# Nanobody design against phosphohistidine phosphatase SixA

The target was phosphohistidine phosphatase SixA from Chloroflexota.

Target sequence: MMELYFLRHGEAEDYRPDDHSRALTPKGKARLQTATSIMKKLDLNISHIYTSPRIRALQTAQIAGEALGIEPQITEHLNYGFNHVALQTILAPHADDARIMLVGHEPTFSQTIAYLTGGNINMKRGGLARVDVGKANLQSGILVWLIAPKVFDALGD

Starting nanobody (numbered sequentially, not by an antibody scheme): EVQLQASGGGFVQPGGSLRLSCAASGSTGSIRIVGWFRQAPGKEREFVSAIWWSSSGSSYYADSVKGRFTISRDNSKNTVYLQMNSLRAEDTATYYCAPNLLGVSLDDDDYWGQGTQVTVSS

Modelled complex:
């Protein structure tokens, strides 16, 4: 079973004419730094971090990568339009027991997790979901847990 | 703390080329990604290109510059380059680089500093 860690980008600016360039707020960065220090304590043994090219996702992946000791990789497959087909493409080069973090966006993360698991979830900015899935059958997924960012906030205090 | 200085701008005719440099100094060990941004008069700063600082570094380009611009780095000089080919009038802007995206505030002129001016005109 592969372990997939879906991380929604943190709190970002409300509006920018160029949405691609919308960046994390100072608060969003600080909350992610706390959250990823907690993720490090979970000892997840993630081998790869993939990220959407949008600035808020890149920044989120960079914070997570620093905490976890992993250099993120940019992929268009995690941009808007992400789905289970794009996911299969990301997973194809990996072993059947790989542990992979995916940094991206709503609503495509909730929609993809519903496809994998049948679960209906609400993923907050900076929220983290673990889904265990068979590489050969993506509809075999199990939602192991979902951690809201306020849980990370409380543990960082 | 790390400082990045953009340079290499100038005047060029449409279809011409320029190579911008982004030289890093100070605590360069904290750099993870270098991004290029640009701002035309009266417009917001926008993303142009980024490269990861590591030896395996991935790069990414805004759609408007794909196939015309190439980002690269020279580890021996702590410098990132932006090779701009087939320049168009719409590429006219002040170009800026940032040492990683965590400190980026697109609206804070003090954060970005002077930048380097690129003017594409006949």
């Amino acid at each position: 079973m592969m372990e997939l860690y879906f991380l929604r980008h943190g709190e970002a600016e409300d509006y920018r004419p160029d949405d691609h360039s919308r960046a994390l707020t100072p608060k969003g960065k600080a909350r992610l730094q706390t959250a990823t220090s907690i993720m490090k304590k979970l000892d997840l043994n993630i081998s790869h971090i993939y990220t959407s090219p949008r600035i808020r996702a890149l920044q989120t992946a960079q914070i997570a990568g620093e905490a976890l000791g992993i250099e993120p990789q940019i992929t268009e497959h995690l941009n808007y339009g992400f789905n289970h087909v794009a996911l299969q493409t990301i997973l194809a080069p990996h072993a059947d027991d790989a542990r992979i973090m995916l940094v991206g966006h709503e609503p495509t993360f909730s929609q993809t997790i519903a496809y994998l698991t049948g679960g209906n979830i609400n993923m907050k900015r900076g929220g983290l979901a673990r889904v265990d899935v068979g590489k050969a059958n993506l509809q075999s997924g199990i939602l192991v847990w979902l951690i809201a960012p306020k849980v990370f906030d409380a543990l960082g205090d | 703390e790390v400082q990045l200085q953009a340079s290499g701008g100038g005047f060029v005719q449409p279809g011409g080329s320029l190579r911008l440099s982004c030289a890093a100094s100070g605590s360069t060990g904290s750099i993870r990604i270098v991004g290029w941004f640009r701002q035309a008069p009266g417009k917001e700063r926008e993303f142009v290109s980024a490269i990861w600082w590591s030896s395996s570094g991935s790069s990414y380009y805004a759609d408007s510059v794909k196939g015309r611009f190439t980002i690269s780095r020279d580890n021996s000089k702590n410098t990132v380059y932006l090779q701009m080919n087939s320049l168009r009038a719409e590429d006219t802007a002040t170009y800026y680089c940032a040492p990683n995206l965590l400190g980026v505030s697109l609206d804070d002129d003090d954060y970005w500093g002077q930048g380097t001016q690129v003017t594409v005109s006949s």

All structures and binding outcomes described here were computed predictions, not measurements.

## 1. I31L, L101I, G103Y

I31L, L101I and G103Y together gave a predicted improvement in binding. In the binder's CDR3, I101 kept the leucine's packing against target L58 and its backbone hydrogen bond to target Q59. Y103, like the glycine, only grazed target K29, and CDR1 position 31 still had no lasting contact. Binder I33 gained packing against target Q62, so the benefit may have been indirect. This variant became the current lead.

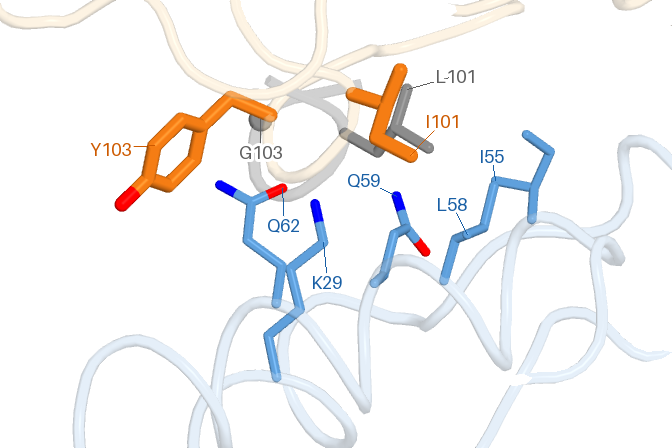
L101I and G103Y, with old side chains in gray, new ones in orange, and target K29, I55, L58, Q59 and Q62 in blue. Dashes in these pictures mark polar contacts in a single prediction; the text goes by what most predictions agree on, which may be fewer bonds.

## 2. S54G, S56G, S58T

S54G, S56G and S58T pushed predicted binding downward. The CDR2 serines at 54 and 56 had both hydrogen-bonded to target E71. Afterwards, G54 hardly reached it and G56 bonded through its backbone, while T58 gained packing against target I74. Losing two hydroxyls beside a carboxylate plausibly cost more than that packing returned. The changes were dropped.

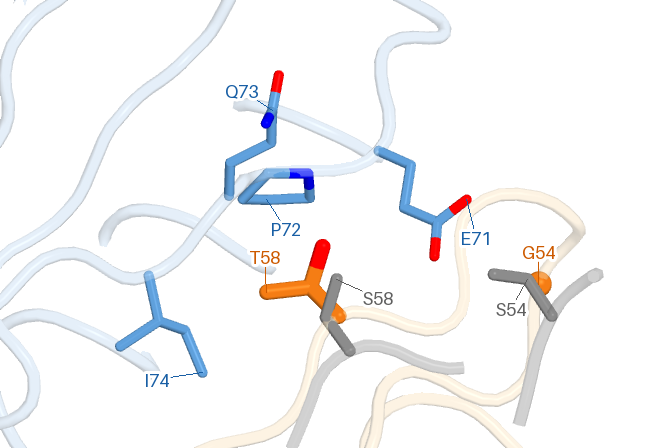
S58T and S54G with target E71, P72, Q73 and I74.

## 3. S56A, L106V, D107H

The binder bearing S56A, L106V and D107H was predicted to engage the target less tightly than the current lead. A56 lost the hydrogen bond to target E71. In CDR3, the shorter V106 still met target R16 but no longer S21. H107 removed a repulsion with target E13, but also the salt bridge to R16. Any of these losses could have mattered, and the lead stood.

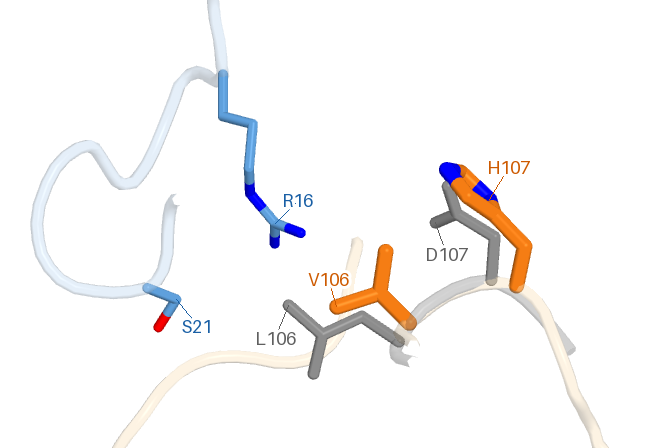
L106V and D107H with target R16 and S21.

## 4. I101L, Y103D, V104L

I101L, Y103D and V104L were expected to weaken binding greatly. The variant could not be placed reliably on the target and was discarded. In the lead, binder Y103 and V104 had only brushed target K29, with V104 also near target Q59. Since leucine at 101 had been accommodated in the starting design, the new charge at 103 or added bulk at 104 seemed likelier causes.

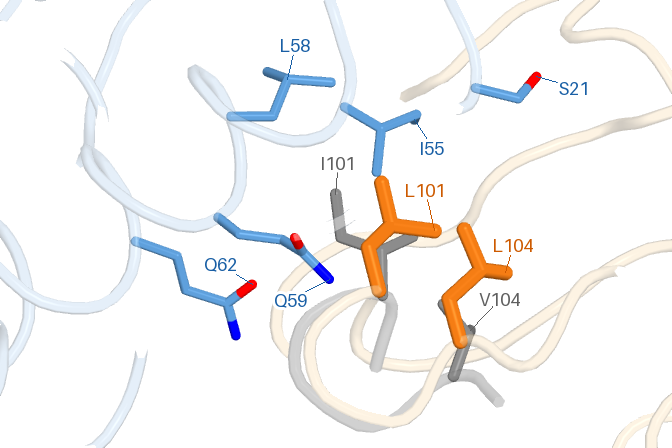
I101L and V104L with target S21, I55, L58, Q59 and Q62.

## 5. I101N, L106Q, D107T

Following I101N, L106Q and D107T, the binder was predicted to bind far less tightly. No dependable binding arrangement emerged. The changes put polar amides where binder I101 had rested against target L58 and binder L106 against target R16 and S21, and they removed the charge that paired with R16. Loss of nonpolar packing may have contributed. The current lead was kept.

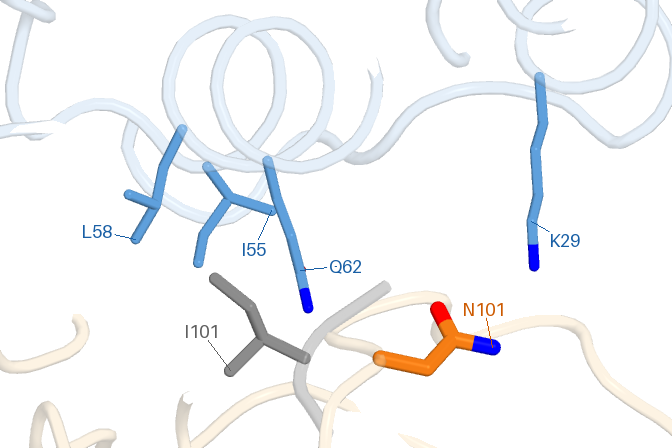
I101N with target K29, I55, L58 and Q62.

## 6. L102I, Y103I, L106P

For L102I, Y103I and L106P, the prediction was a large impairment. Binder L102 had nestled against target K29, Q59 and I63, but the variant's position was too uncertain to assign contacts. Isoleucine branches closer to the backbone than leucine, and proline restricts backbone geometry, so the changes may have distorted CDR3. None was carried forward.

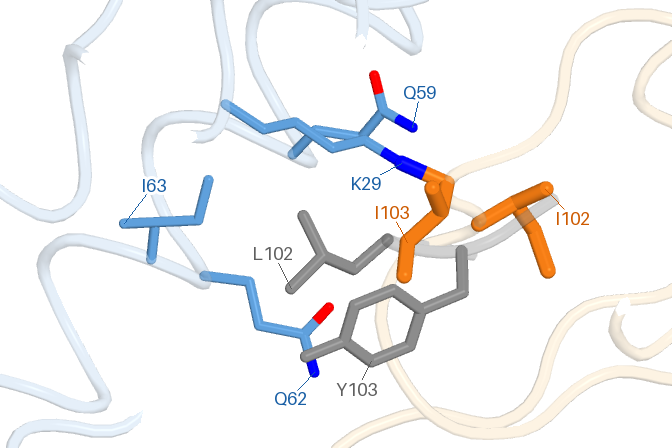
L102I and Y103I with target K29, Q59, Q62 and I63.

## 7. V104A

V104A alone moved predicted binding downward. Valine and alanine at this CDR3 position both made only glancing contact with target K29 and Q59, so the contacts did not explain the result. The larger side chain may have helped shape the loop, and V104 was retained.

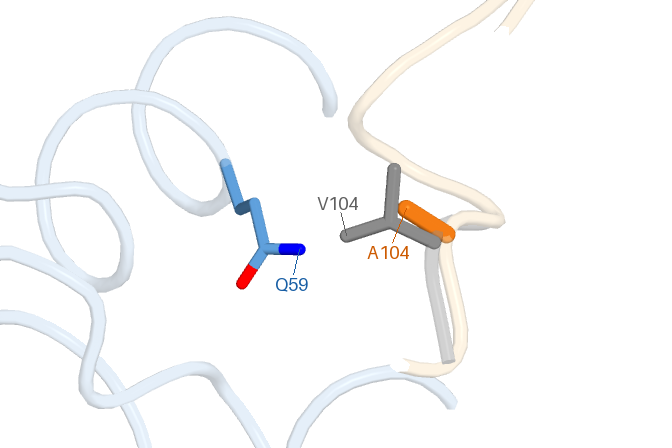
V104A with target Q59.

## 8. I101V, Y103F, L106F

With I101V, Y103F and L106F, the binder was modelled as holding the target less tightly than the current lead did. V101 kept the backbone hydrogen bond to target Q59 but lost the packing against target L58. Both phenylalanines reproduced their predecessors' contacts. That suggested valine was one carbon too short, although the change was not tested alone. The lead stayed as it was.

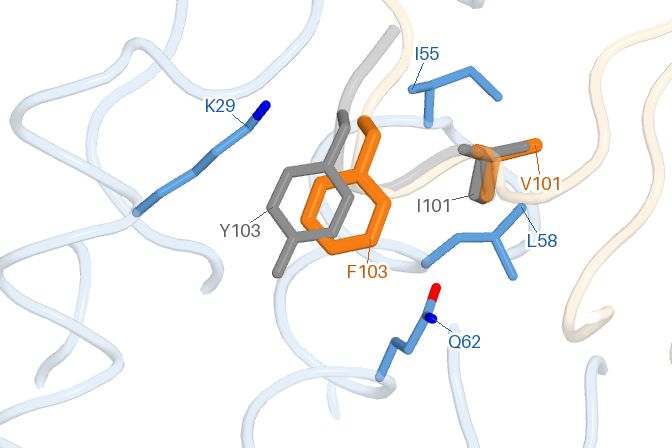
I101V and Y103F with target K29, I55, L58 and Q62.

## 9. W53S, S105N

W53S and S105N were expected to improve binding. Neither position, in CDR2 and CDR3 respectively, contacted the target consistently before or after. Elsewhere, binder L31 settled against target E66 and E71, and binder I33 traded packing against target Q62 for a backbone hydrogen bond to it. Binder R32 lost its salt bridge to target E66, and binder E46 lost contact with the like-charged target D18. The gain may therefore have come from the loops reseating. This variant became the current lead.

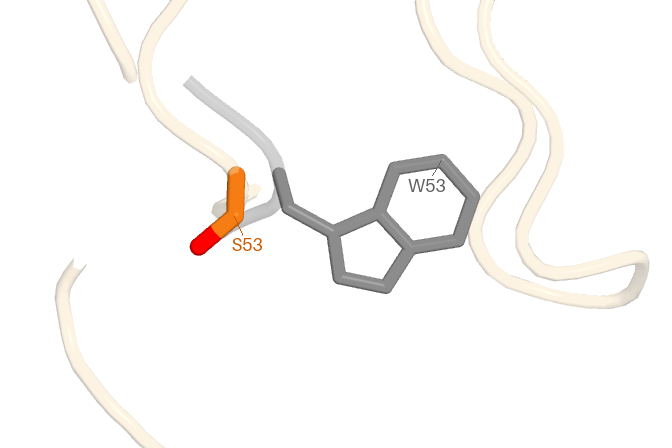
W53S, with no target residue close enough to be drawn.

## 10. L102F

After L102F, the binder was predicted to bind much less tightly. The leucine had fitted among target K29, Q59 and I63 while its backbone hydrogen-bonded to K29 and Q59. With phenylalanine, no trustworthy complex was obtained. The rigid ring was probably too large or too flat for this spot on the target's helices, despite being hydrophobic. L102 was kept.

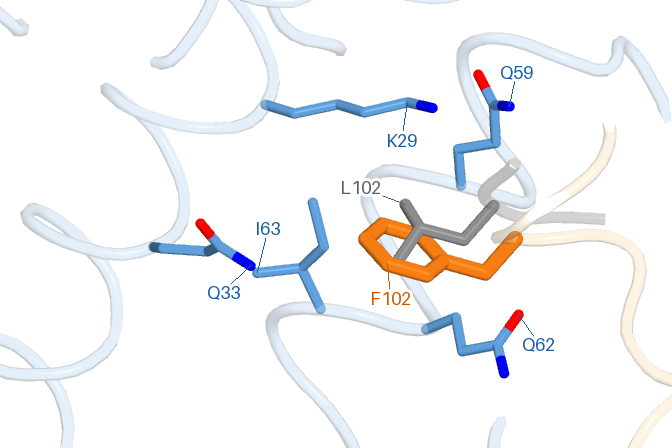
L102F with target K29, Q33, Q59, Q62 and I63.

## 11. L31V, R32K, G57L

L31V, R32K and G57L amounted to a large predicted impairment. Binder L31 had lain against target E66, I70 and E71, whereas V31 held no stable contact. L57 lost the glycine's backbone hydrogen bond to target E71, and K32 stayed peripheral. Binder I33 also let go of target L58 and Q62, suggesting that CDR1 and CDR2 had loosened together. The variant was set aside.

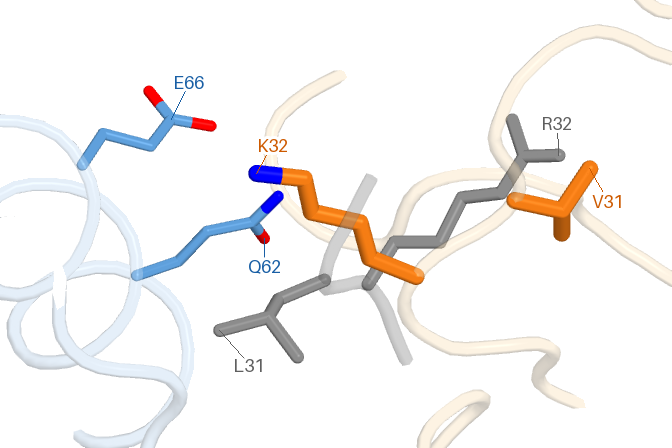
L31V and R32K with target Q62 and E66, the old binder laid onto the new pose.

## 12. I33Q, S58Q, N100Q

I33Q, S58Q and N100Q drove predicted binding sharply downward. In the lead, binder I33 had packed against target L58, binder I33 and N100 had hydrogen-bonded to target Q62, and binder S58 to the backbone of target I74. The variant had no reliable placement. Glutamine can form hydrogen bonds too, but its extra length may not have suited these close contacts. The lead was unchanged.

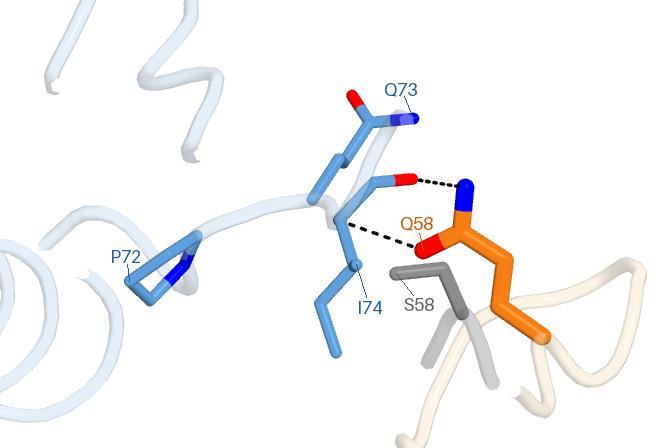
S58Q with target P72, Q73 and I74.

## 13. L102D

The binder carrying L102D was predicted to engage the target far less tightly than the current lead. Its position on the target was unresolved. Although target K29 offered a nearby positive charge, aspartate lacked the nonpolar surface that leucine had laid against K29, Q59 and I63. Shielding a carboxylate from water there was probably costly as well. The change was rejected.

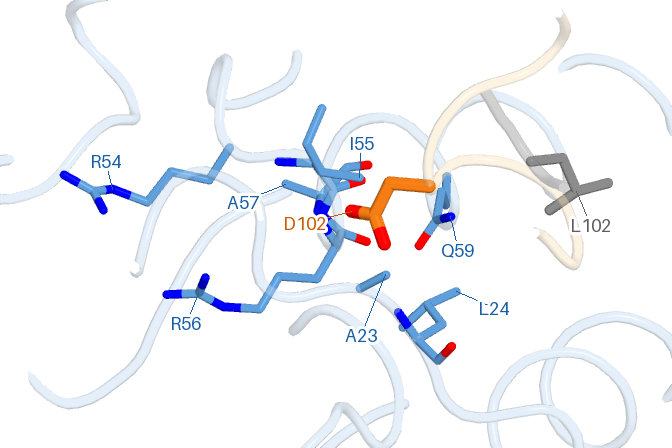
L102D laid onto the earlier design's pose, with target residues including A23, I55, R56 and Q59.

## 14. W52I

W52I was expected to strengthen binding. The CDR2 tryptophan had covered target Q62, E71, P72 and I74 and hydrogen-bonded to the P72 backbone, while isoleucine kept only the packing against E71 and I74. However, binder L31 and I33 now pressed against target Q62, and framework F47 gained a backbone hydrogen bond to target D18. The smaller hydrophobic side chain apparently let other residues move closer. This variant became the current lead.

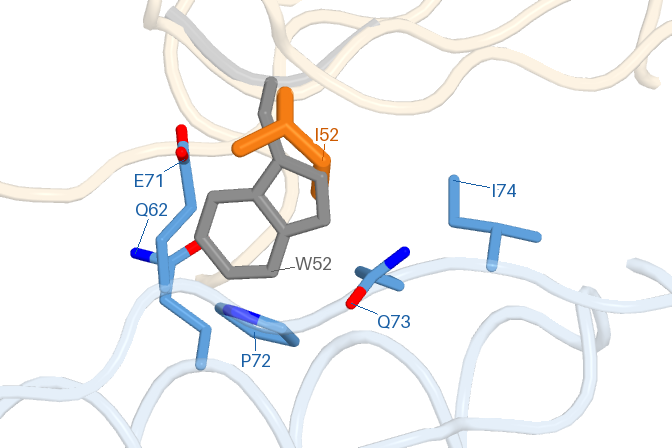
W52I with target Q62, E71, P72, Q73 and I74.

## 15. I101T

Following I101T, the modelled binding was far weaker. In the current lead, binder I101 sat against target I55 and hydrogen-bonded to target Q59 through its backbone. Threonine left no credible bound arrangement. The similarly shaped valine had allowed one in variant 8, albeit in a different background, so the hydroxyl's polarity was probably a problem beyond the loss of size. I101 stayed.

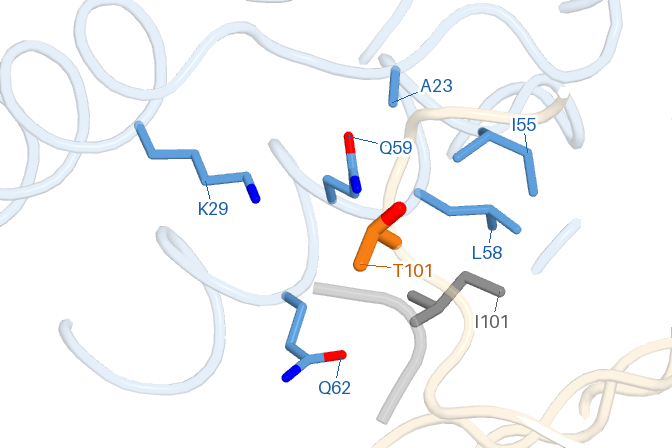
I101T laid onto the earlier design's pose, with target residues including I55, L58, Q59 and Q62.

## 16. S54G, L106H, D108G

The computed outcome for S54G, L106H and D108G was an improvement. H106 kept the leucine's packing against target R16 and S21, added packing and a backbone hydrogen bond with target E13, and bonded to the S21 backbone. A ring that both packs and hydrogen-bonds plausibly suited this polar patch, though its effect was not isolated.

G54 held target E71 through its backbone, and position 108 remained without a stable contact. A backbone hydrogen bond to target Q59 shifted from binder L102 to V104. All three changes entered the current lead.

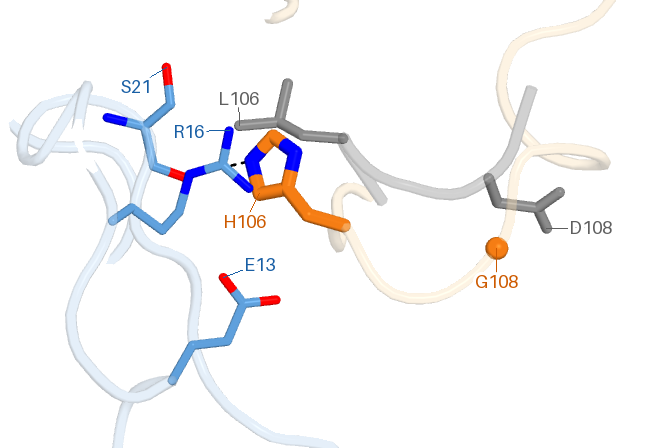
L106H and D108G with target E13, R16 and S21.

## 17. T28I, R32N, S56G

T28I, R32N and S56G pushed predicted binding steeply downward. The variant could not be positioned with confidence. In the lead's CDR1, T28 had made no persistent contact and R32 had only skimmed target Q62, whereas binder S56 had bonded to target E71 through both backbone and side chain. Its hydroxyl was the most evident loss, but effects on CDR1 shape were also possible. The changes were dropped.

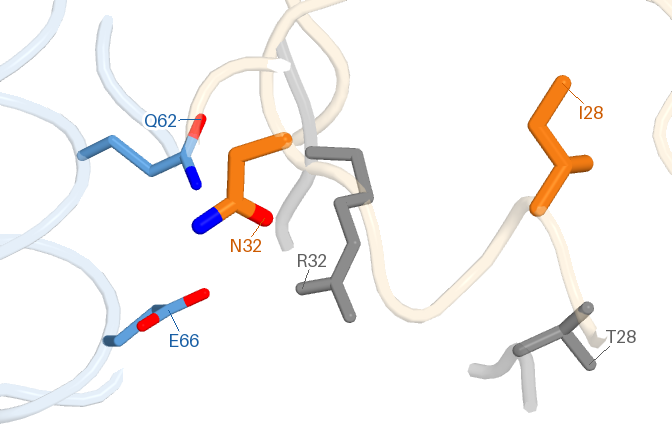
R32N and T28I laid onto the earlier design's pose, with target Q62 and E66.

## 18. R32N, S56G, S58T

The binder bearing R32N, S56G and S58T was predicted to hold the target much less tightly than the current lead. Its placement was again uncertain. Binder S58 had bonded to the backbone of target I74, and threonine may have disturbed that. Still, the similar result in variant 17 pointed toward the shared R32N and S56G, without separating them. The lead was retained.

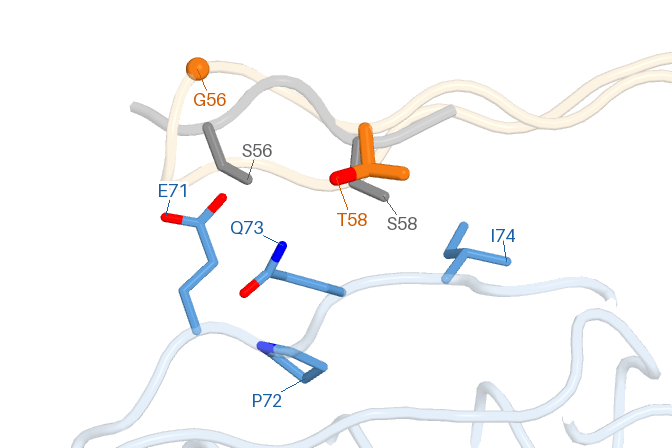
S58T and S56G laid onto the earlier design's pose, with target E71, P72, Q73 and I74.

## Best design

Variant 16 was the best overall, with predicted binding far better than the start and a confidently modelled interface. It carried I31L, W52I, W53S, S54G, L101I, G103Y, S105N, L106H and D108G.

Final sequence: EVQLQASGGGFVQPGGSLRLSCAASGSTGSLRIVGWFRQAPGKEREFVSAIISGSSGSSYYADSVKGRFTISRDNSKNTVYLQMNSLRAEDTATYYCAPNILYVNHDGDDYWGQGTQVTVSS

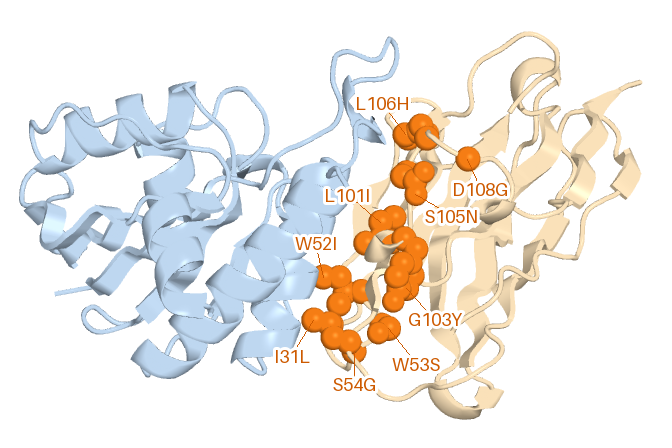
The whole final complex, with the target in pale blue, the binder in pale orange and side chains that differ from the start as orange spheres.

## What this target wanted from a binder

The predictions favored closely fitting aliphatic side chains against the target's helices: binder I101 at target I55 and Q59, binder L102 at target K29 and I63, and binder L31 and I33 around target Q62. In the binder, isoleucine outperformed tryptophan at 52, and valine outperformed alanine at 104.

Around that core, the predictions favored hydrogen-bonding groups. Binder residues 54 to 56, including the S56 hydroxyl, held target E71, while binder S58, N100 and H106 met target I74, Q62 and the E13/S21 patch respectively. Framework F37, E44, F47 and Y60 also made contacts but were never varied.

The clearest things to avoid were threonine at binder position 101 and phenylalanine or aspartate at 102, each of which alone sharply weakened predicted binding. Every variant that replaced binder R32, S56, S58 or D107 also fared worse, though always alongside other changes.